Researcher: The surface our minibinder covers spans helices, strands and loops of a DUF4062 domain-containing protein from Paenibacillaceae.

Target, possibly one domain of that protein: MRKKLQVFICSTYIDLIEERHAAVEAILRAGHIPTGTELFFNEVSLEFSKRWIDESDVFILLLGGLYGNMLPDDSKSYTQWKFEYAGEVGKPRFAFVVTDEALRRKPYDFVTIESYQRLQEFKQSVMETIPTYYADDERHIKLIIRDQMPAYQRREDLHGWFSGKEVPDVQKLLEENARLKAELEKLQRGNN

Starting binder, 90 residues: MSEMGRELDEVLKRHFPDPPRMRRLAIGVLQVIAVQLPTVDEEFREFVRDLVRELLSDFGPPDATDEQVREAVDELFAIMDRVLEEMLNQ

In silico complex, binder last:
């Protein structure tokens, strides 16, 4: 049986279009399931983000040139809130930090945006907290995801998804388990 | 965008009334890839369609036919194409 992991992709959008595409493609080609809801729902709707994060197996953060839209209380961005929530609920997390060189190749100068200070502080916090990889282009994102996903897939504490067509016959498995337990007990008693 | 999510959910409920978590998974996937559809080439688009088909077949009821899954995928992608075209033209 091969489990598929549900992977939540968290990022800002306009500065990371190609990077998001690469991450989504890499997860799909690795046989896993990319999810994320912030692109299609109002960012003020944290309830939907919580549900998709709660149901995910792995959380991937992409950091680029934008800090993101702020929460109503101006304490932090929605992006940072999702990252911290995923940690709070115990999701394994890793991140990509797009290099300054890659950011300078983009159509807009994201480095001079007013929220630059908060973004740099957030980037530093991420790099100190979880596995973080620099990404100079989309190819590096694809390679790292391909390399990292097998290790997560092998983790027994990550539930994942199994195909309904591949689910073993539960009745037969229960019968075989009972038979094997009885045989083991006979061998243990007989040897002693 | 919440309107697209509602339309996708209605299609998924019709084809796959249970389990609800599978529908949320499918919606989550479709929402994250929908923004890419206008900018990707035809080869990647077909790859995404095939993978969504495999996901629905793999996570759906064991008795779901290949035709039922394909019909659902066609409806889902038709909704996404229409909604995204409308958003890009506004």
């Amino acid at each position: 049986m091969r489990k598929k992991l549900q992977v939540f992709i968290c990022s800002t959008y306009i500065d990371l279009i190609e990077e998001r595409h690469a991450a989504v493609e890499a997860i799909l080609r690795a046989g896993h399931i990319p999810t994320g809801t912030e692109l299609f729902f109002n960012e003020v709707s944290l309830e939907f983000s919580k549900r998709w994060i709660d149901e995910s197996d792995v959380f991937i953060l992409l950091l680029g040139g934008l800090y993101g839209n702020m929460l109503p209380d101006d304490s932090k961005s929605y992006t940072q809130w999702k990252f911290e929530y995923a940690g709070e609920v115990g999701k394994p997390r890793f991140a990509f930090v797009v290099t300054d060189e890659a950011l300078r190749r983009k159509p807009y100068d994201f480095v001079t945006i007013e929220s630059y200070q908060r973004l740099q502080e957030f980037k530093q916090s991420v790099m100190e907290t979880i596995p973080t990889y620099y990404a100079d282009d989309e190819r590096h994102i694809k390679l790292i995801i391909r390399d990292q996903m097998p290790a997560y897939q092998r983790r027994e504490d990550l539930h994942g998804w199994f195909s309904g067509k591949e689910v073993p016959d539960v009745q037969k498995l229960l019968e075989e388990n009972a038979r094997l337990k009885a045989e083991l007990e006979k061998l243990q008693r007989g040897n002693n | 965008m919440s309107e697209m999510g509602r339309e996708l959910d209605e299609v998924l409920k019709r084809h796959f009334p249970d389990p609800p978590r599978m529908r949320r998974l499918a919606i989550g996937v479709l929402q994250v890839i929908a923004v890419q559809l206008p900018t990707v080439d035809e080869e990647f688009r077909e790859f995404v369609r095939d993978l969504v088909r495999e996901l629905l077949s793999d996570f759906g009821p064991p008795d779901a036919t290949d035709e039922q899954v394909r019909e659902a995928v066609d409806e889902l992608f038709a909704i996404m194409d229409r909604v995204l075209e409308e958003m890009l033209n506004q």

How do they meet?

Modeller: Mainly through binder helices 2 and 3, which cover the target's nonpolar V24, L28, I33 and W161 and reach the charged E25, R29 and E55. All structures and binding outcomes here are predicted, not measured.

Researcher: How does the trial of V40→F, in a loop, and F59→Y, in helix 3, fare?

Modeller: It ranks far better and becomes the baseline. Y59 keeps the target's W161 and F162 but gives up K4 and I33, while binder position 40 has no lasting contact either way. Binder Q31 gains a hydrogen bond to the target's G36 backbone, which may help, but neither replacement can be credited alone.

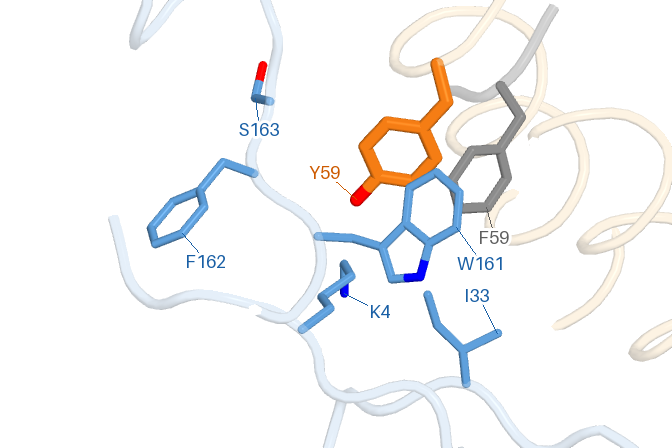
F59→Y, with the old side chain gray, the new one orange, and target residues including I33, W161 and F162 blue. In every panel, a dashed line is a polar contact in that particular model; the text counts only contacts that most of the models share.

Researcher: What about M4→I and L8→A in helix 1?

Modeller: That pair ranks far worse. Neither position steadily touches the target, before or after, yet binder Q31 loses its bond to target G36. The small alanine might loosen the binder's own packing, though the contacts do not establish a cause.

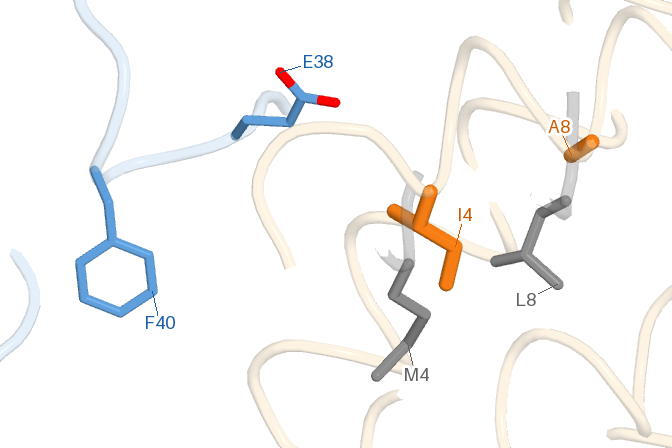
M4→I and L8→A, with target E38 and F40.

Researcher: And G5→Y and R6→E in helix 1, D18→G in a loop, and Q36→N in helix 2?

Modeller: Together they are predicted to diminish binding greatly. N36 still lies against target H21 and V24 but lacks glutamine's hydrogen bond to the H21 backbone, perhaps because it is shorter. The other new residues make no steady contact, and bonds to target W52 and G36 also disappear, so blame cannot be assigned.

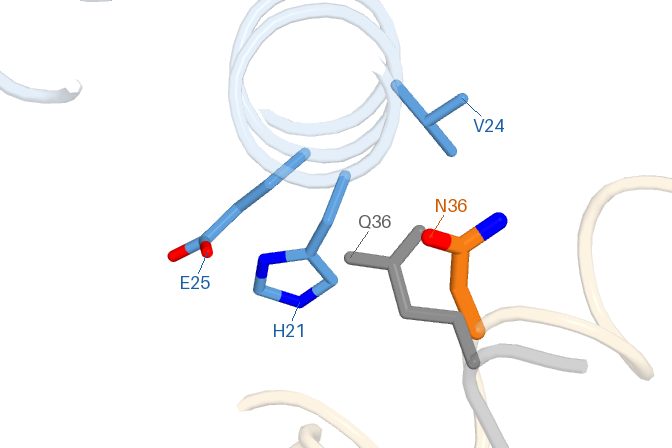
Q36→N beside target H21, V24 and E25.

Researcher: What do R24→K and Q36→R do in helix 2?

Modeller: They rank far worse. In the baseline, R24 forms a salt bridge with target E55, and Q36 bonds to target H21. The variant cannot be placed reliably, so its contacts are unknown. Lysine keeps the charge, but lacks arginine's reach and broad hydrogen-bonding tip.

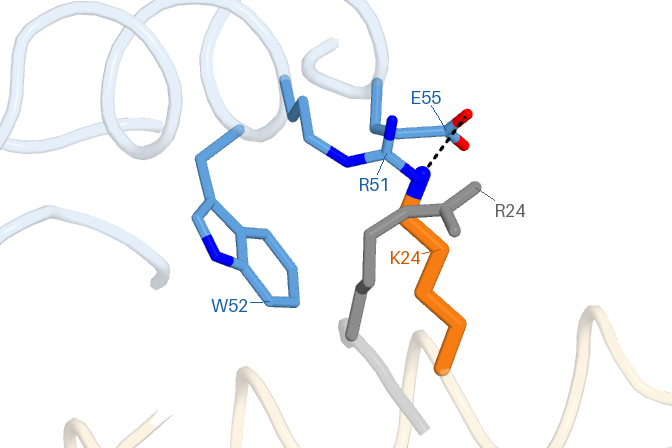
R24→K with target R51, W52 and E55.

Researcher: How about V35→W in helix 2 with F44→D in helix 3?

Modeller: This trial ranks worse. W35 rests on target Y13 and L39, which valine only grazes. D44 forms a salt bridge with target R29 but sacrifices phenylalanine's packing across E25, L28 and R29. That lost coverage may outweigh the gains.

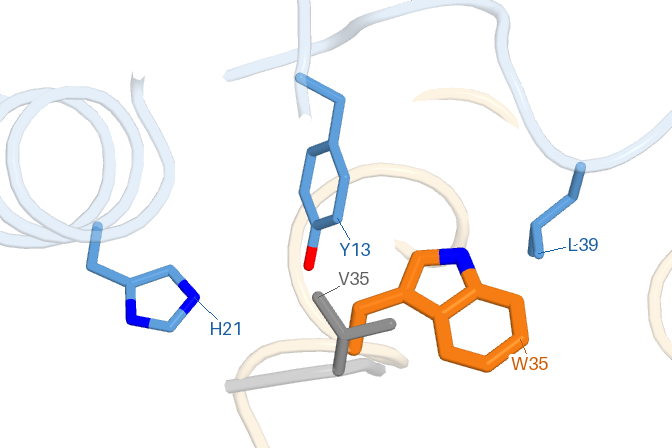
V35→W near target Y13, H21 and L39.

Researcher: And L25→I with V35→R, both in helix 2?

Modeller: Predicted binding diminishes sharply. L25 reaches target Q6, I33 and W161, whereas isoleucine, branching nearer the backbone, keeps only W161. R35, like valine, merely brushes the target, and bonds to target W52 and G36 vanish. A poorer fit at binder position 25 is plausible but not isolated.

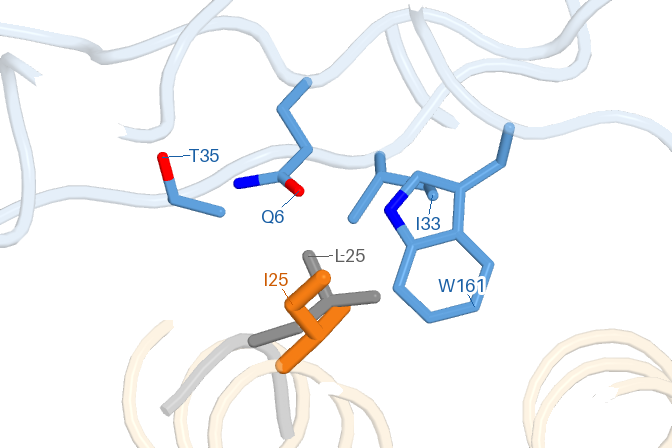
L25→I among target Q6, I33, T35 and W161.

Researcher: What does V29→Q alone do in helix 2?

Modeller: It ranks better and is carried forward. Valine only skims the target strand from I33 to T35, while glutamine settles against I33, presumably through its greater length. The gain comes despite binder L55 losing contact with that same residue.

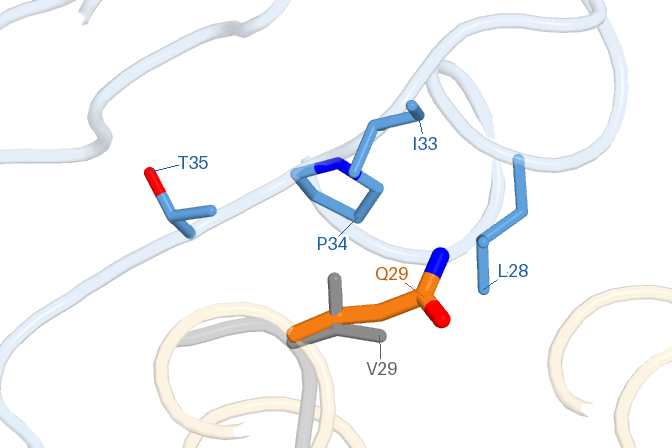
V29→Q with target L28, I33, P34 and T35.

Researcher: From that baseline, what about V35→A?

Modeller: The ranking is about level, so valine stays. V35 now leans on target E38; alanine instead touches target F40 and bonds through its backbone to Y13. Helix 1 gains contacts while binder Q31 and Q36 lose hydrogen bonds, and these shifts may cancel.

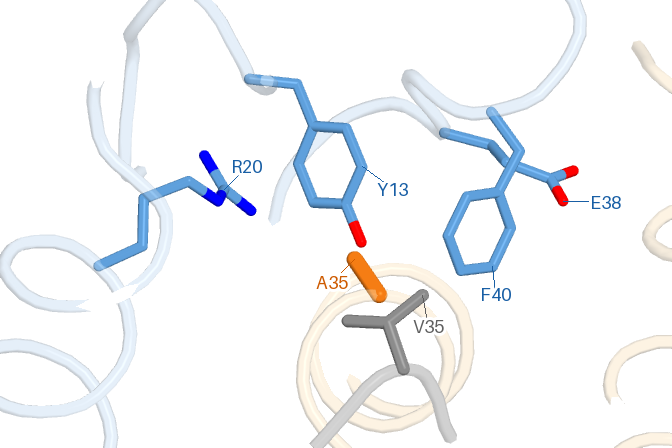
V35→A with target Y13, R20, E38 and F40.

Researcher: And F44→R by itself, in helix 3?

Modeller: It ranks far worse. F44 lies across target E25, L28 and R29, and with arginine no dependable binding arrangement emerges. Although arginine could pair with E25, it also brings positive charge toward R29. This patch probably prefers a nonpolar face against the leucine and its neighbours' carbon chains.

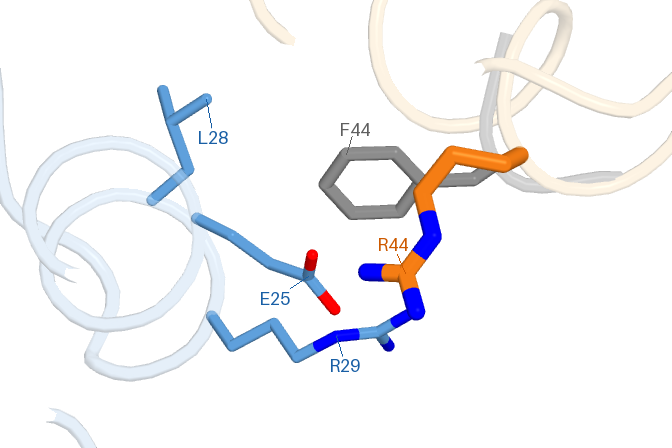
F44→R overlaid on the baseline pose, with target E25, L28 and R29.

Researcher: How does Q31→I in helix 2 compare?

Modeller: Predicted binding is essentially unchanged, and the baseline stands. Glutamine bonds to the backbone of target G36 and E38, which isoleucine's side chain cannot do. I31 has no stable contact, and the binder sits differently. The contacts do not explain the tie.

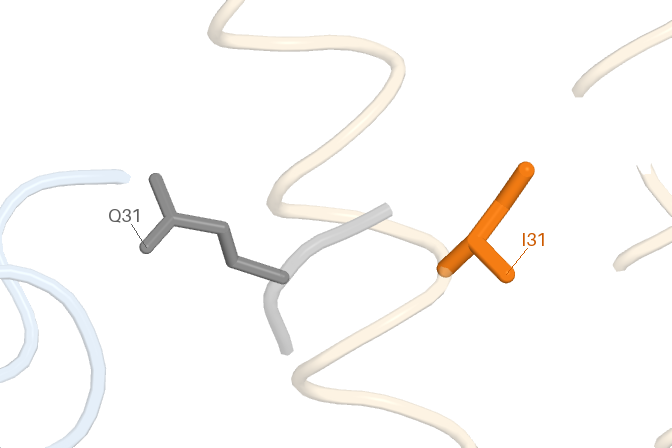
Q31→I, with the old binder superimposed on the new pose and no target residue near enough to draw.

Researcher: What happens with M1→V at the N terminus plus L25→I, Q31→N and V32→K in helix 2?

Modeller: The combination ranks far worse. It has no trustworthy pose, so only the old contacts offer clues. M1 is peripheral, but L25 and Q31 are well engaged, and V32 nestles against target V24, P34, T35 and E38. A long, charged lysine may fit badly there, though the other replacements could contribute.

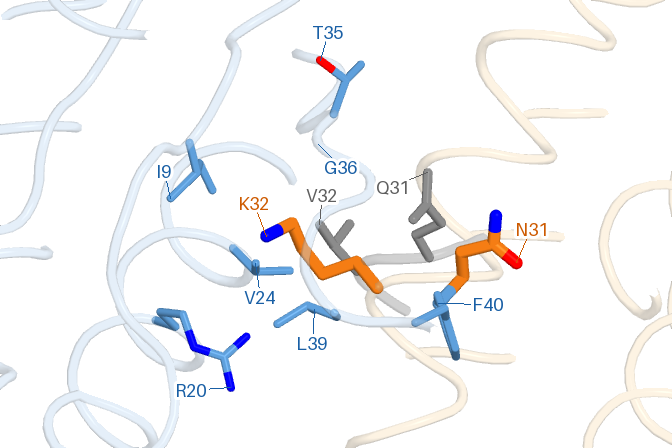
V32→K and Q31→N, with target residues including V24, T35 and G36.

Researcher: And G5→W in helix 1, V35→L and T39→H in helix 2, and E54→H in helix 3?

Modeller: These are predicted to diminish binding. The larger W5, L35 and H39 find packing on target F48, Y13 and H21 respectively. However, H54 loses glutamate's salt bridge to target K4, and bonds to the target backbone at E38 and H21 go too. Added bulk apparently does not repay those polar losses.

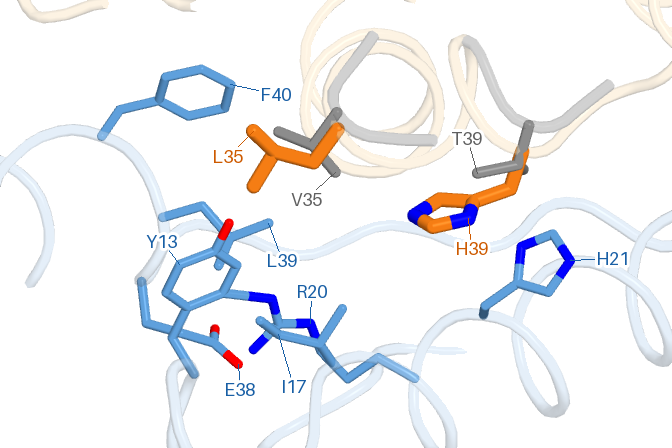
V35→L and T39→H, with target residues including Y13, H21 and E38.

Researcher: What if M1→G accompanies F44→R?

Modeller: That ranks far worse. No reliable pose emerges. M1 only grazes the target around F40 to E43, and losing F44's ring is the likelier cause, since F44→R alone has a similar effect.

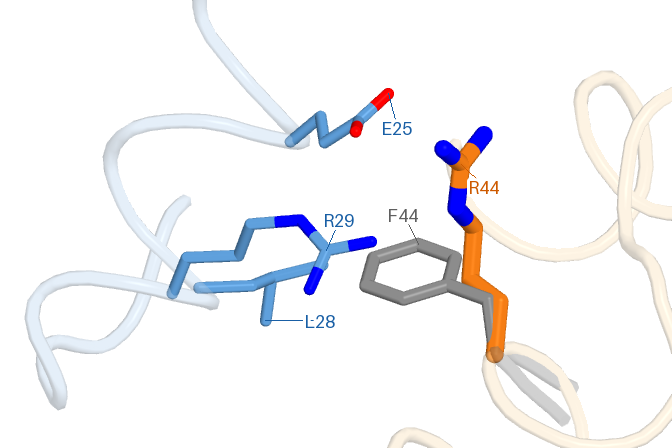
F44→R in this variant, laid over the baseline pose beside target E25, L28 and R29.

Researcher: How about S2→A in helix 1, Q29→N and Q31→S in helix 2, and L51→K in helix 3?

Modeller: This set is predicted to boost binding and becomes the baseline. N29 keeps target I33 and adds a hydrogen bond to the P34 backbone. S31 lies along target G36 to L39, exchanging glutamine's bonds for one to the L39 backbone. A2 rests on target F41, and K51 retains leucine's contact with target L28, despite the like-charged K4 nearby. Shorter polar side chains may let helix 2 sit closer, but no replacement is isolated.

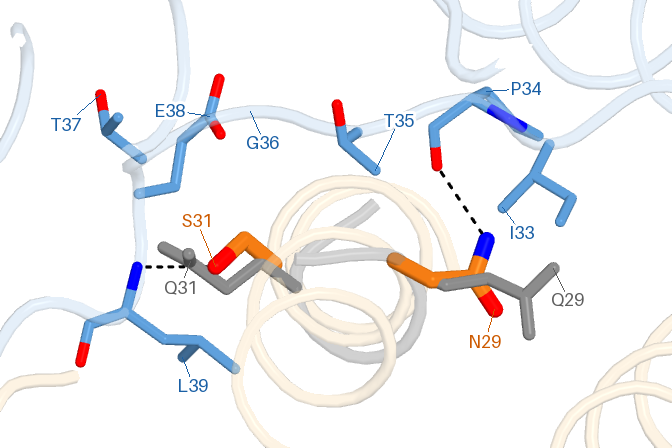
Q31→S and Q29→N along target I33 to L39.

Researcher: And G5→Y alone, in helix 1?

Modeller: It ranks about the same and is not kept. Glycine scarcely meets target L39, while tyrosine lies against target F40. That added aromatic contact seems to contribute little.

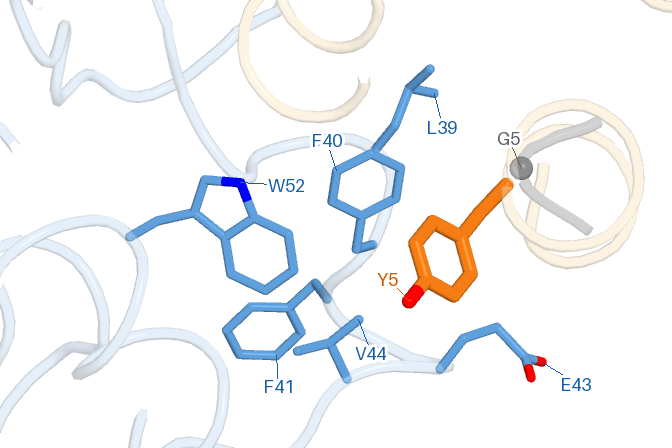
G5→Y with target residues including L39, F40 and F41.

Researcher: Which design ranks best overall?

Modeller: The one carrying S2→A, V29→N, Q31→S, V40→F, L51→K and F59→Y relative to the start. It ranks far better than the start, and its interface is confidently predicted.

Its sequence: MAEMGRELDEVLKRHFPDPPRMRRLAIGNLSVIAVQLPTFDEEFREFVRDKVRELLSDYGPPDATDEQVREAVDELFAIMDRVLEEMLNQ

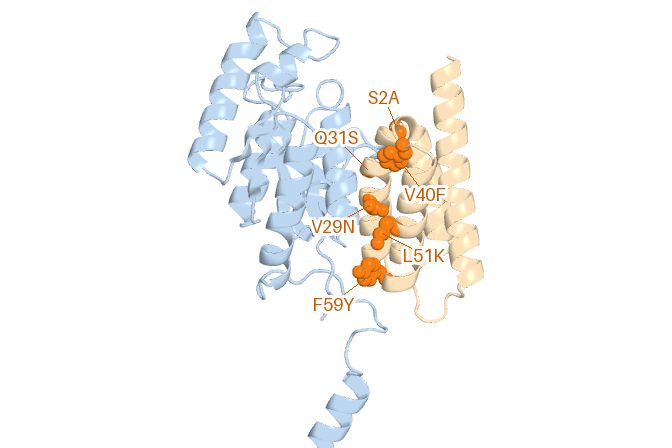
The whole complex, with the target pale blue, the binder pale orange, and side chains differing from the start as orange spheres.

Researcher: What does this target want from a binder?

Modeller: The predictions favor nonpolar packing supported by hydrogen bonds to the target's backbone. Binder L25 and the aromatic Y59 cover target I33 and W161, compact V32 fits against target V24 and P34, and F44 and F47 cover the target helix from H21 to R29. Short polar residues at binder positions 29 and 31 suit the backbone from target P34 to L39, although isoleucine at 31 is tolerated in another pose. Binder Q36 bonds to the backbone of target I17, while binder R24 and E54 pair with target E55 and K4.

The clearest thing to avoid is arginine in place of binder F44. Evidence from combined replacements also cautions against aspartate there, isoleucine at 25, lysine at 32, and disturbing binder R24, Q36, E54 or the M4 and L8 pair. Extra bulk at binder positions 5 and 35 brings no predicted advantage in these variants.